The target is a MADF domain-containing protein from spiders of the superfamily Araneoidea. Its site is a mostly helical surface where nonpolar side chains lie among charged ones, and the binder is a 77-residue minibinder. All structures and binding outcomes here are computed predictions, not laboratory measurements.

Target sequence: MINSETLIALVHSNPELWDVGNMNYPNKSRRLKAWVCIAEKLGVTVEAAKSRWTNLRDLFRRELKKTLRMVKETGDPNAHEPRWRHFKSMLYLKDQMAKYETANCLQYDESLYPQTILGEP

Starting binder sequence: SEEEKRRLGRQFWAAMREIGRANPGYSSDQLADLLYERMKELSAAAGIERSEDRLKMRAYILVLAWMYVKDEEEAAQ

Here is the predicted structure of the unmutated complex.
Amino acid sequence: MINSETLIALVHSNPELWDVGNMNYPNKSRRLKAWVCIAEKLGVTVEAAKSRWTNLRDLFRRELKKTLRMVKETGDPNAHEPRWRHFKSMLYLKDQMAKYETANCLQYDESLYPQTILGEP
Amino acid sequence: SEEEKRRLGRQFWAAMREIGRANPGYSSDQLADLLYERMKELSAAAGIERSEDRLKMRAYILVLAWMYVKDEEEAAQ
């Protein structure tokens, strides 16, 4: 029931949730306050908002990885055009996600908070 | 034709390399803006019209591939 474009825009407005260079990126209290605010605006729990965000971020990461690999392997910038409907809206994550996909390492901060995400598989 | 599109793609890559080397320290957004303008010129010269939104997205893709996908000289990971 969460509107994905609305969630994406709300996270974008709270850089402490995605921008490693933001002074509040490591600040657990500020990050929690941001999630509470987002969840309230969406009418859902913090756990539901975080779970949906993780799903969207994983989908973006997959589409970006596929696109960058196809472009690099073929040398053709037209080899694969990302068509996932939220790709453009999530481009503000591009630099951090591109580093992750090419370095094959986990660079996002999901593990900094010892919370159980509601809706675990 | 497919050959014309492939040649245009090689020109885009060449432009990306030129722009990246000429502008050390530029962000991905700054490089994408420069590359997008160059790609518009190259597409027009080849007689190939493309939507501006799709061309801008491709500019970001090329910039990211150039910046973050390691070549053989820098394959340290």

The binder's third helix lays M57, I61 and L64 against a patch that includes the target's L68, V71 and F87. Around them, binder D29, D53 and R54 form salt bridges with target K94, K88 and E81, respectively. Each round edits the running best, initially this design, and only improvements are carried forward.

Round 1 assesses S28H with D53Q; the binder is predicted to fall far short of the running best. Binder S28 hydrogen-bonds to target D95, and D53 pairs with target K88. The variant has no reliable placement on the target, so its contacts are unknown, but a bulkier histidine and an uncharged glutamine could each disturb a polar link.

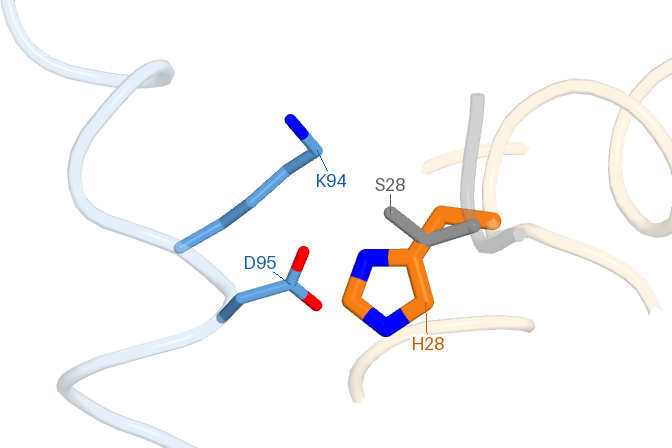
S28H near target K94 and D95, with the old side chain gray, the new one orange and target residues blue. Here and below, any dashes link polar atoms that lie close in one sampled model; the text follows the consensus of the predictions, so the two can differ.

In round 2, the predicted effect of R50L with V69T is that binding stays about the same. Binder position 50, in a loop, only grazes target N78 either way. T69 keeps valine's contact with target K72 and trades target L68 for T102. Binder R10 and R58 gain hydrogen bonds to the target backbone at G75 and P77, yet no advantage emerges and the edits are set aside.

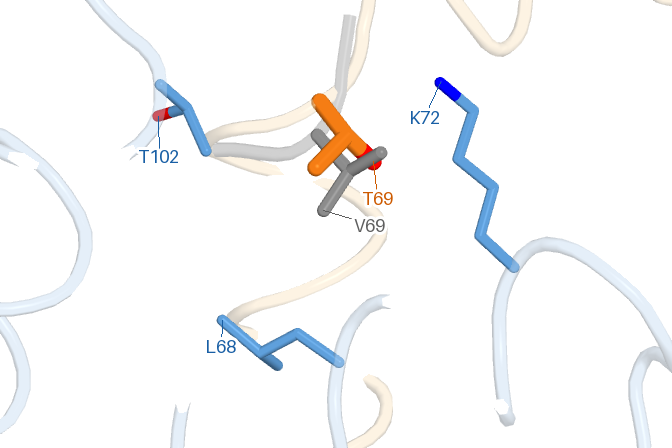
V69T beside target L68, K72 and T102.

For round 3, consider R54Q with Y68F, which is expected to worsen binding. Glutamine lacks the charge that pairs R54 with target E81, and phenylalanine lacks the hydroxyl that Y68 offers target D95. Either loss may matter, and the variant's position on the target is uncertain.

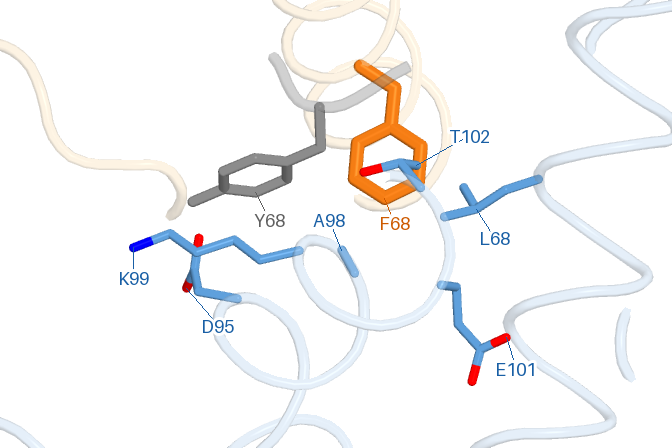
Y68F laid onto the earlier pose, near target D95, A98, K99 and T102.

Versus the running best, round 4's R58N with I61M is predicted to bind better. On the third helix, N58 gives up arginine's salt bridge to target E81, keeps a hydrogen bond to target N78 and settles against target P77. M61 retains the target's T67, L68 and F87 while exchanging V71 for the target's L64. Flexible methionine may suit this nonpolar patch, though neither edit is tested alone. The binder's own L64 loses touch with target A98. Both edits are carried forward.

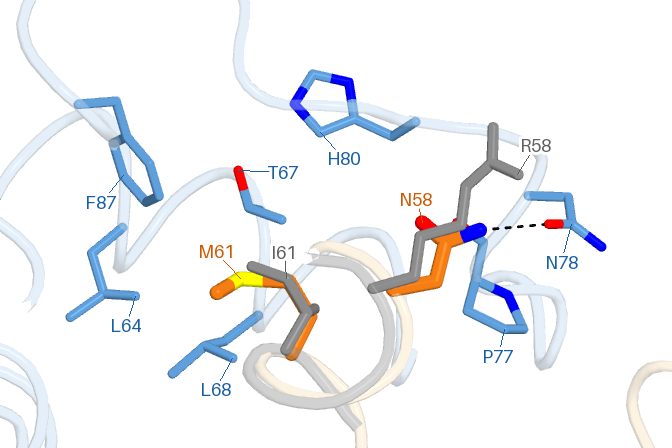
I61M and R58N among target L64, T67, L68, P77, N78 and F87.

In round 5, our model estimates that S28H with V69Y greatly diminishes binding. Histidine again replaces the serine bonded to target D95, while a large ring replaces the loop valine resting on target K72. No trustworthy complex results. Both S28H variants fare badly, which casts suspicion on that edit without isolating it.

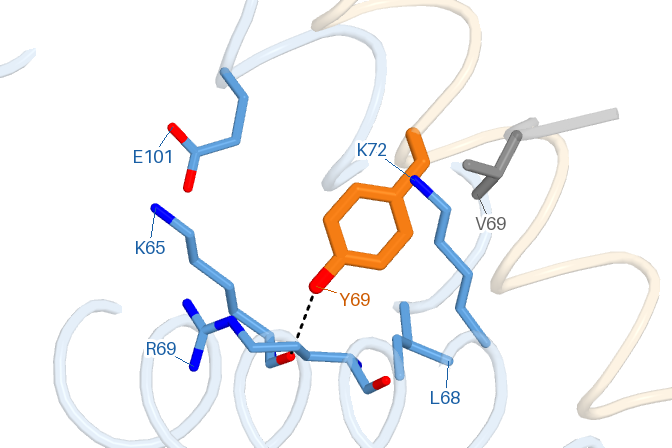
V69Y near target K65, L68, R69, K72 and E101.

Round 6 assesses N58L with V69A; the modelled binder underperforms the running best by a wide margin. Leucine's side chain cannot take over the hydrogen bond to target N78, and alanine has less reach toward target K72. These are inferences from chemistry, since the new interface is unresolved.

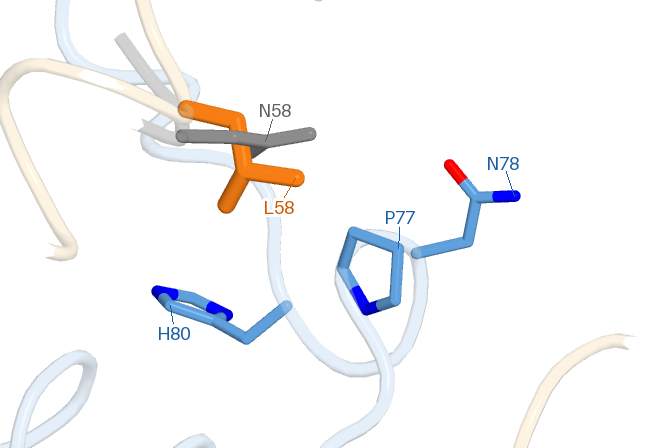
N58L beside target P77, N78 and H80.

In round 7, the effect of R50I with Y68A is predicted to be much weaker binding. Binder Y68 hydrogen-bonds to target D95 and lies against target A98 and K99, a span that alanine cannot cover. The variant docks without confidence. Because R50 merely brushes target N78 and gave way to leucine in round 2, the missing tyrosine is the likelier cause.

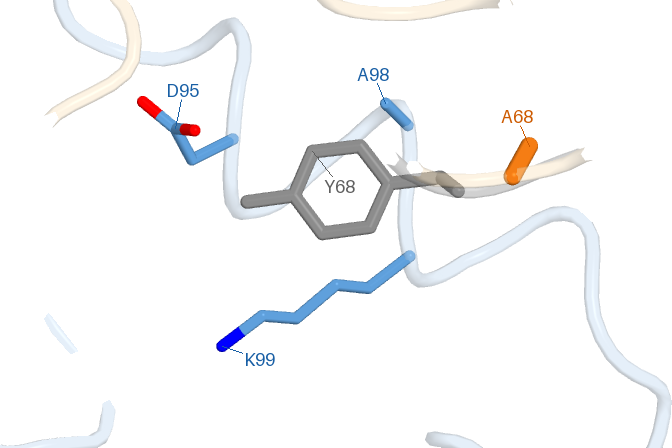
Y68A laid onto the earlier pose, near target D95, A98 and K99.

For round 8, consider G9A with N58L, which is predicted to worsen binding sharply. No clear binding mode appears. A second setback with leucine suggests that position 58 needs a polar group for target N78. However, alanine also adds a methyl where the first helix passes target G75, and could crowd it.

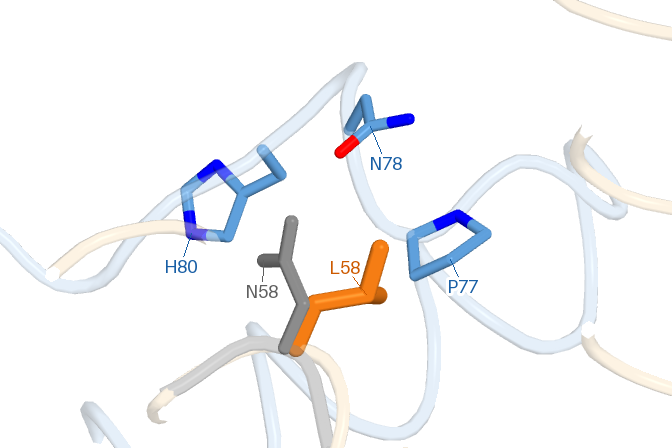
N58L laid onto the earlier pose, near target P77, N78 and H80.

Versus the running best, round 9's S28V with D53V is computed to bind far worse. Valine can supply neither the hydrogen bond to target D95 nor the salt bridge to target K88. The new contacts cannot be read reliably, but nonpolar groups plausibly make poor partners for these charges.

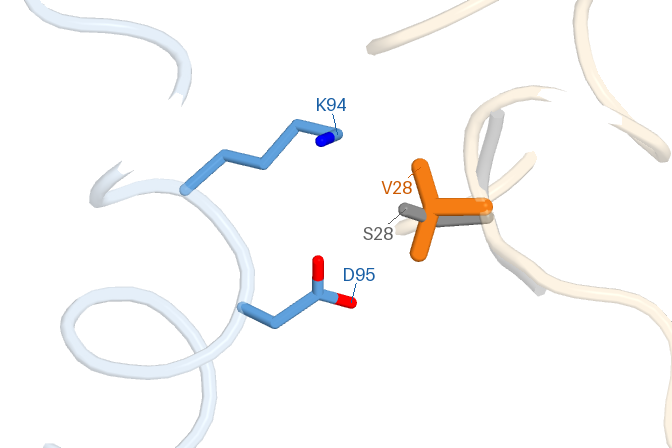
S28V laid onto the earlier pose, near target K94 and D95.

In round 10, our model estimates that D29N with Y60F greatly reduces binding. Both original residues engage target K94, D29 through a salt bridge from the second helix and Y60 through packing from the third. Removing a charge and a hydroxyl may loosen that shared hold, though there is no dependable structure to check.

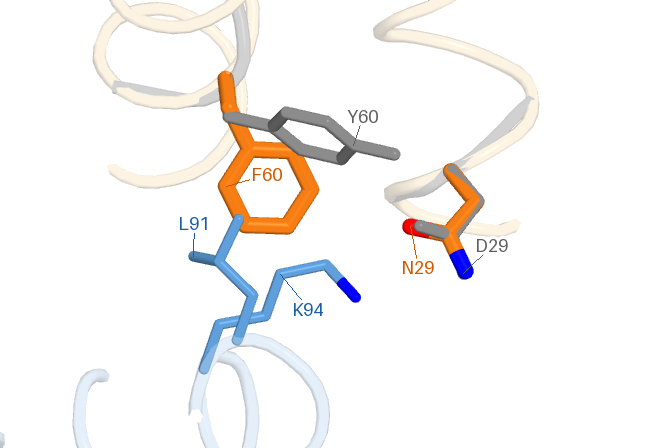
Y60F and D29N laid onto the earlier pose, near target L91 and K94.

Round 11 assesses M67Y with Y68L; the binder is predicted to trail the running best badly. M67 has no lasting target contact, whereas Y68 meets target D95, A98 and K99. The variant finds no convincing fit, suggesting that leucine, even with a tyrosine next door, does not replace the original ring and hydroxyl.

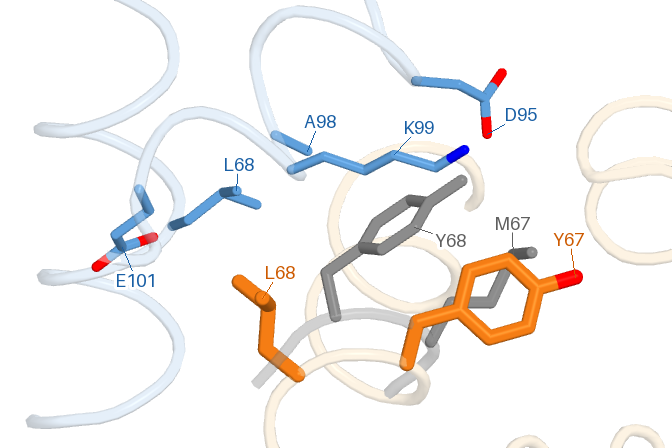
Y68L and M67Y laid onto the earlier pose, near target L68, D95, A98 and K99.

In round 12, the effect of D29E with R50H is expected to be weaker binding. E29 keeps the negative charge but loses the salt bridge to target K94, so side-chain length may matter here. H50 has no steady contact in place of arginine's faint one with target N78. Farther away, binder M57 and M61 lose target F87, and Y68 loses its hydrogen bond to target D95.

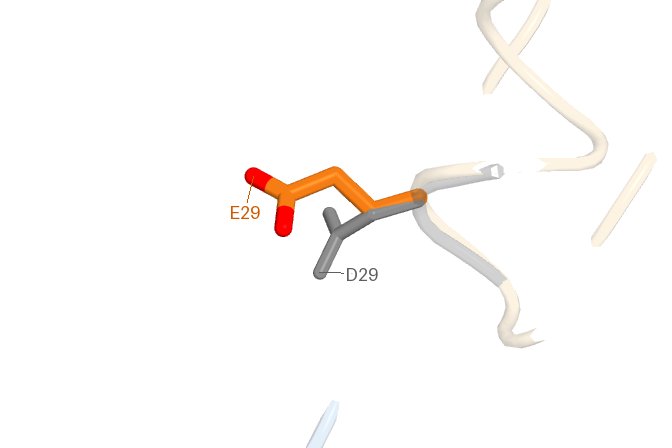
D29E with the old binder laid onto the new pose and no target residue close enough to draw.

For round 13, consider R54Y with Y68M, which is expected to leave binding far weaker. As in round 3, the edits remove both the charge facing target E81 and the hydroxyl facing target D95, and now the ring at position 68 goes too. That may account for the result, although the bound arrangement is in doubt.

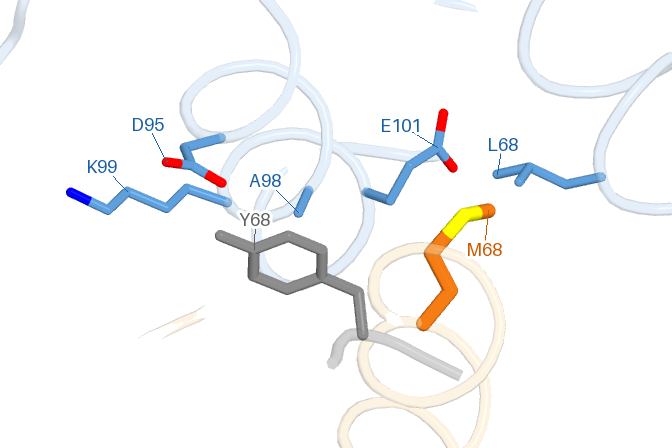
Y68M near target L68, D95, A98, K99 and E101.

Versus the running best, round 14's M57Q with E72Q is predicted to bind much worse. Binder M57 nestles against target F87 and L91, while E72, on the fourth helix, has no steady partner on the target. A polar amide on that greasy patch seems the likelier problem, but the variant cannot be placed with confidence.

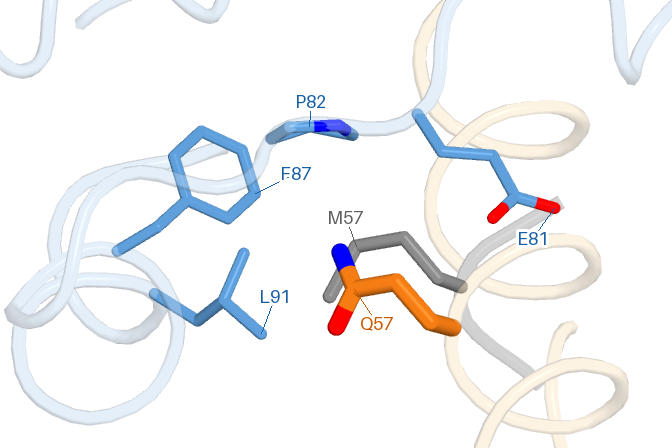
M57Q among target E81, P82, F87 and L91.

In round 15, our model estimates that N58Q with A65V boosts binding. Q58 keeps the hydrogen bond to target N78 but no longer rests on target P77. Where A65 scarcely reaches target L68, V65 packs against both L68 and V71 of the target, and binder V69 gains target T102. Filling nonpolar space beside the third helix is a plausible reason, though the edits share the credit. Both are carried forward.

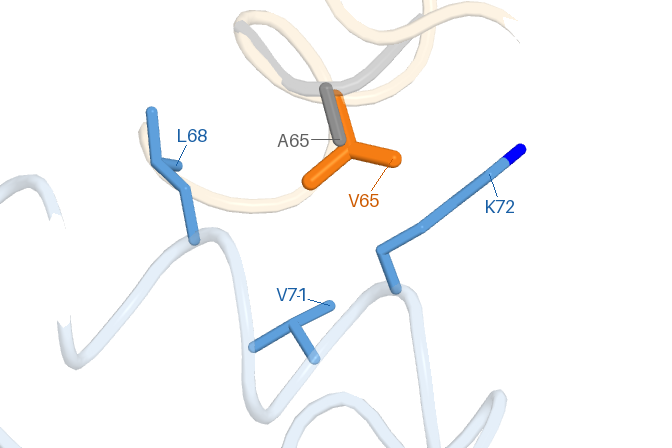
A65V beside target L68, V71 and K72.

Round 16 assesses W13Y with K70P; the binder is predicted to outperform the running best by a wide margin. On the first helix, Y13 still covers target V71 and G75 but loses tryptophan's hydrogen bond to the G75 backbone. Position 70 only skims target K72, before and after. These local contacts do not explain the gain, although proline may stiffen its loop. Elsewhere, backbone hydrogen bonds now join binder K5 to target N78 and binder V69 to target K72. Q58 picks up target P77, while V69 leaves target T102. Both edits are kept.

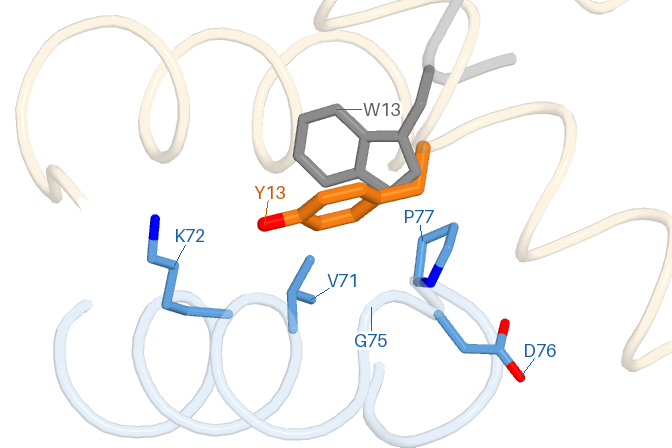
W13Y near target V71, K72, G75, D76 and P77.

In round 17, the effect of L64F with Y68K is predicted to be far weaker binding. Binder L64 fits among target L68, K94 and A98, where phenylalanine may be too bulky. Lysine removes the ring at position 68 and brings a positive charge near target K99. With no reliable complex, the two effects cannot be separated.

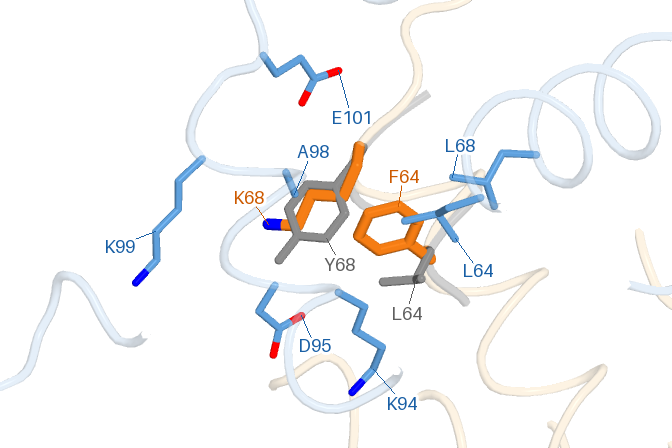
L64F and Y68K near target L68, K94, D95, A98 and K99.

The overall best is the round 16 design, which carries W13Y, R58Q, I61M, A65V and K70P. It is predicted to bind far better than the start, with a confidently modelled interface.

Final binder sequence: SEEEKRRLGRQFYAAMREIGRANPGYSSDQLADLLYERMKELSAAAGIERSEDRLKMQAYMLVLVWMYVPDEEEAAQ

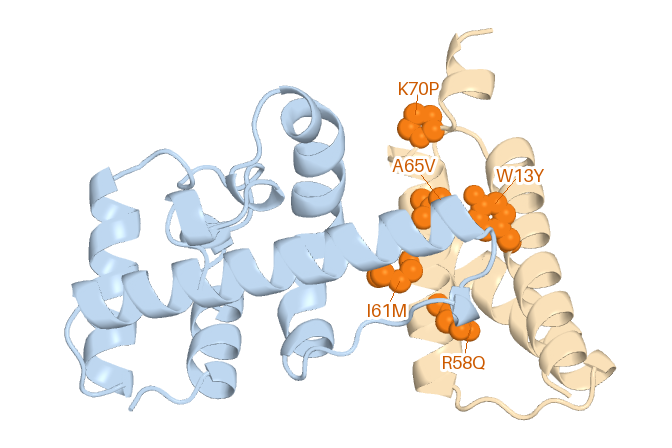
The final complex, with the target pale blue, the binder pale orange and side chains that differ from the start as orange spheres.

Because the edits come in pairs, the lessons for single positions are inferences. The predictions favor a nonpolar face on the binder's third helix: methionines at 57 and 61 against target F87 and its neighbors, leucine at 64, and valine at 65 against target L68 and V71. Binder position 58 appears to need a hydrogen-bonding side chain for target N78, such as asparagine or glutamine. Tyrosine at 13 together with proline at 70 is also favored.

Around that core, the predictions favor keeping binder S28 and Y68 for target D95, binder D29 and Y60 for target K94, and binder D53 and R54 for target K88 and E81. They argue against neutralizing those salt bridges, lengthening D29, enlarging S28, making position 57 polar or putting leucine at 58. They argue most consistently against replacing Y68, since every variant without it is predicted to bind worse.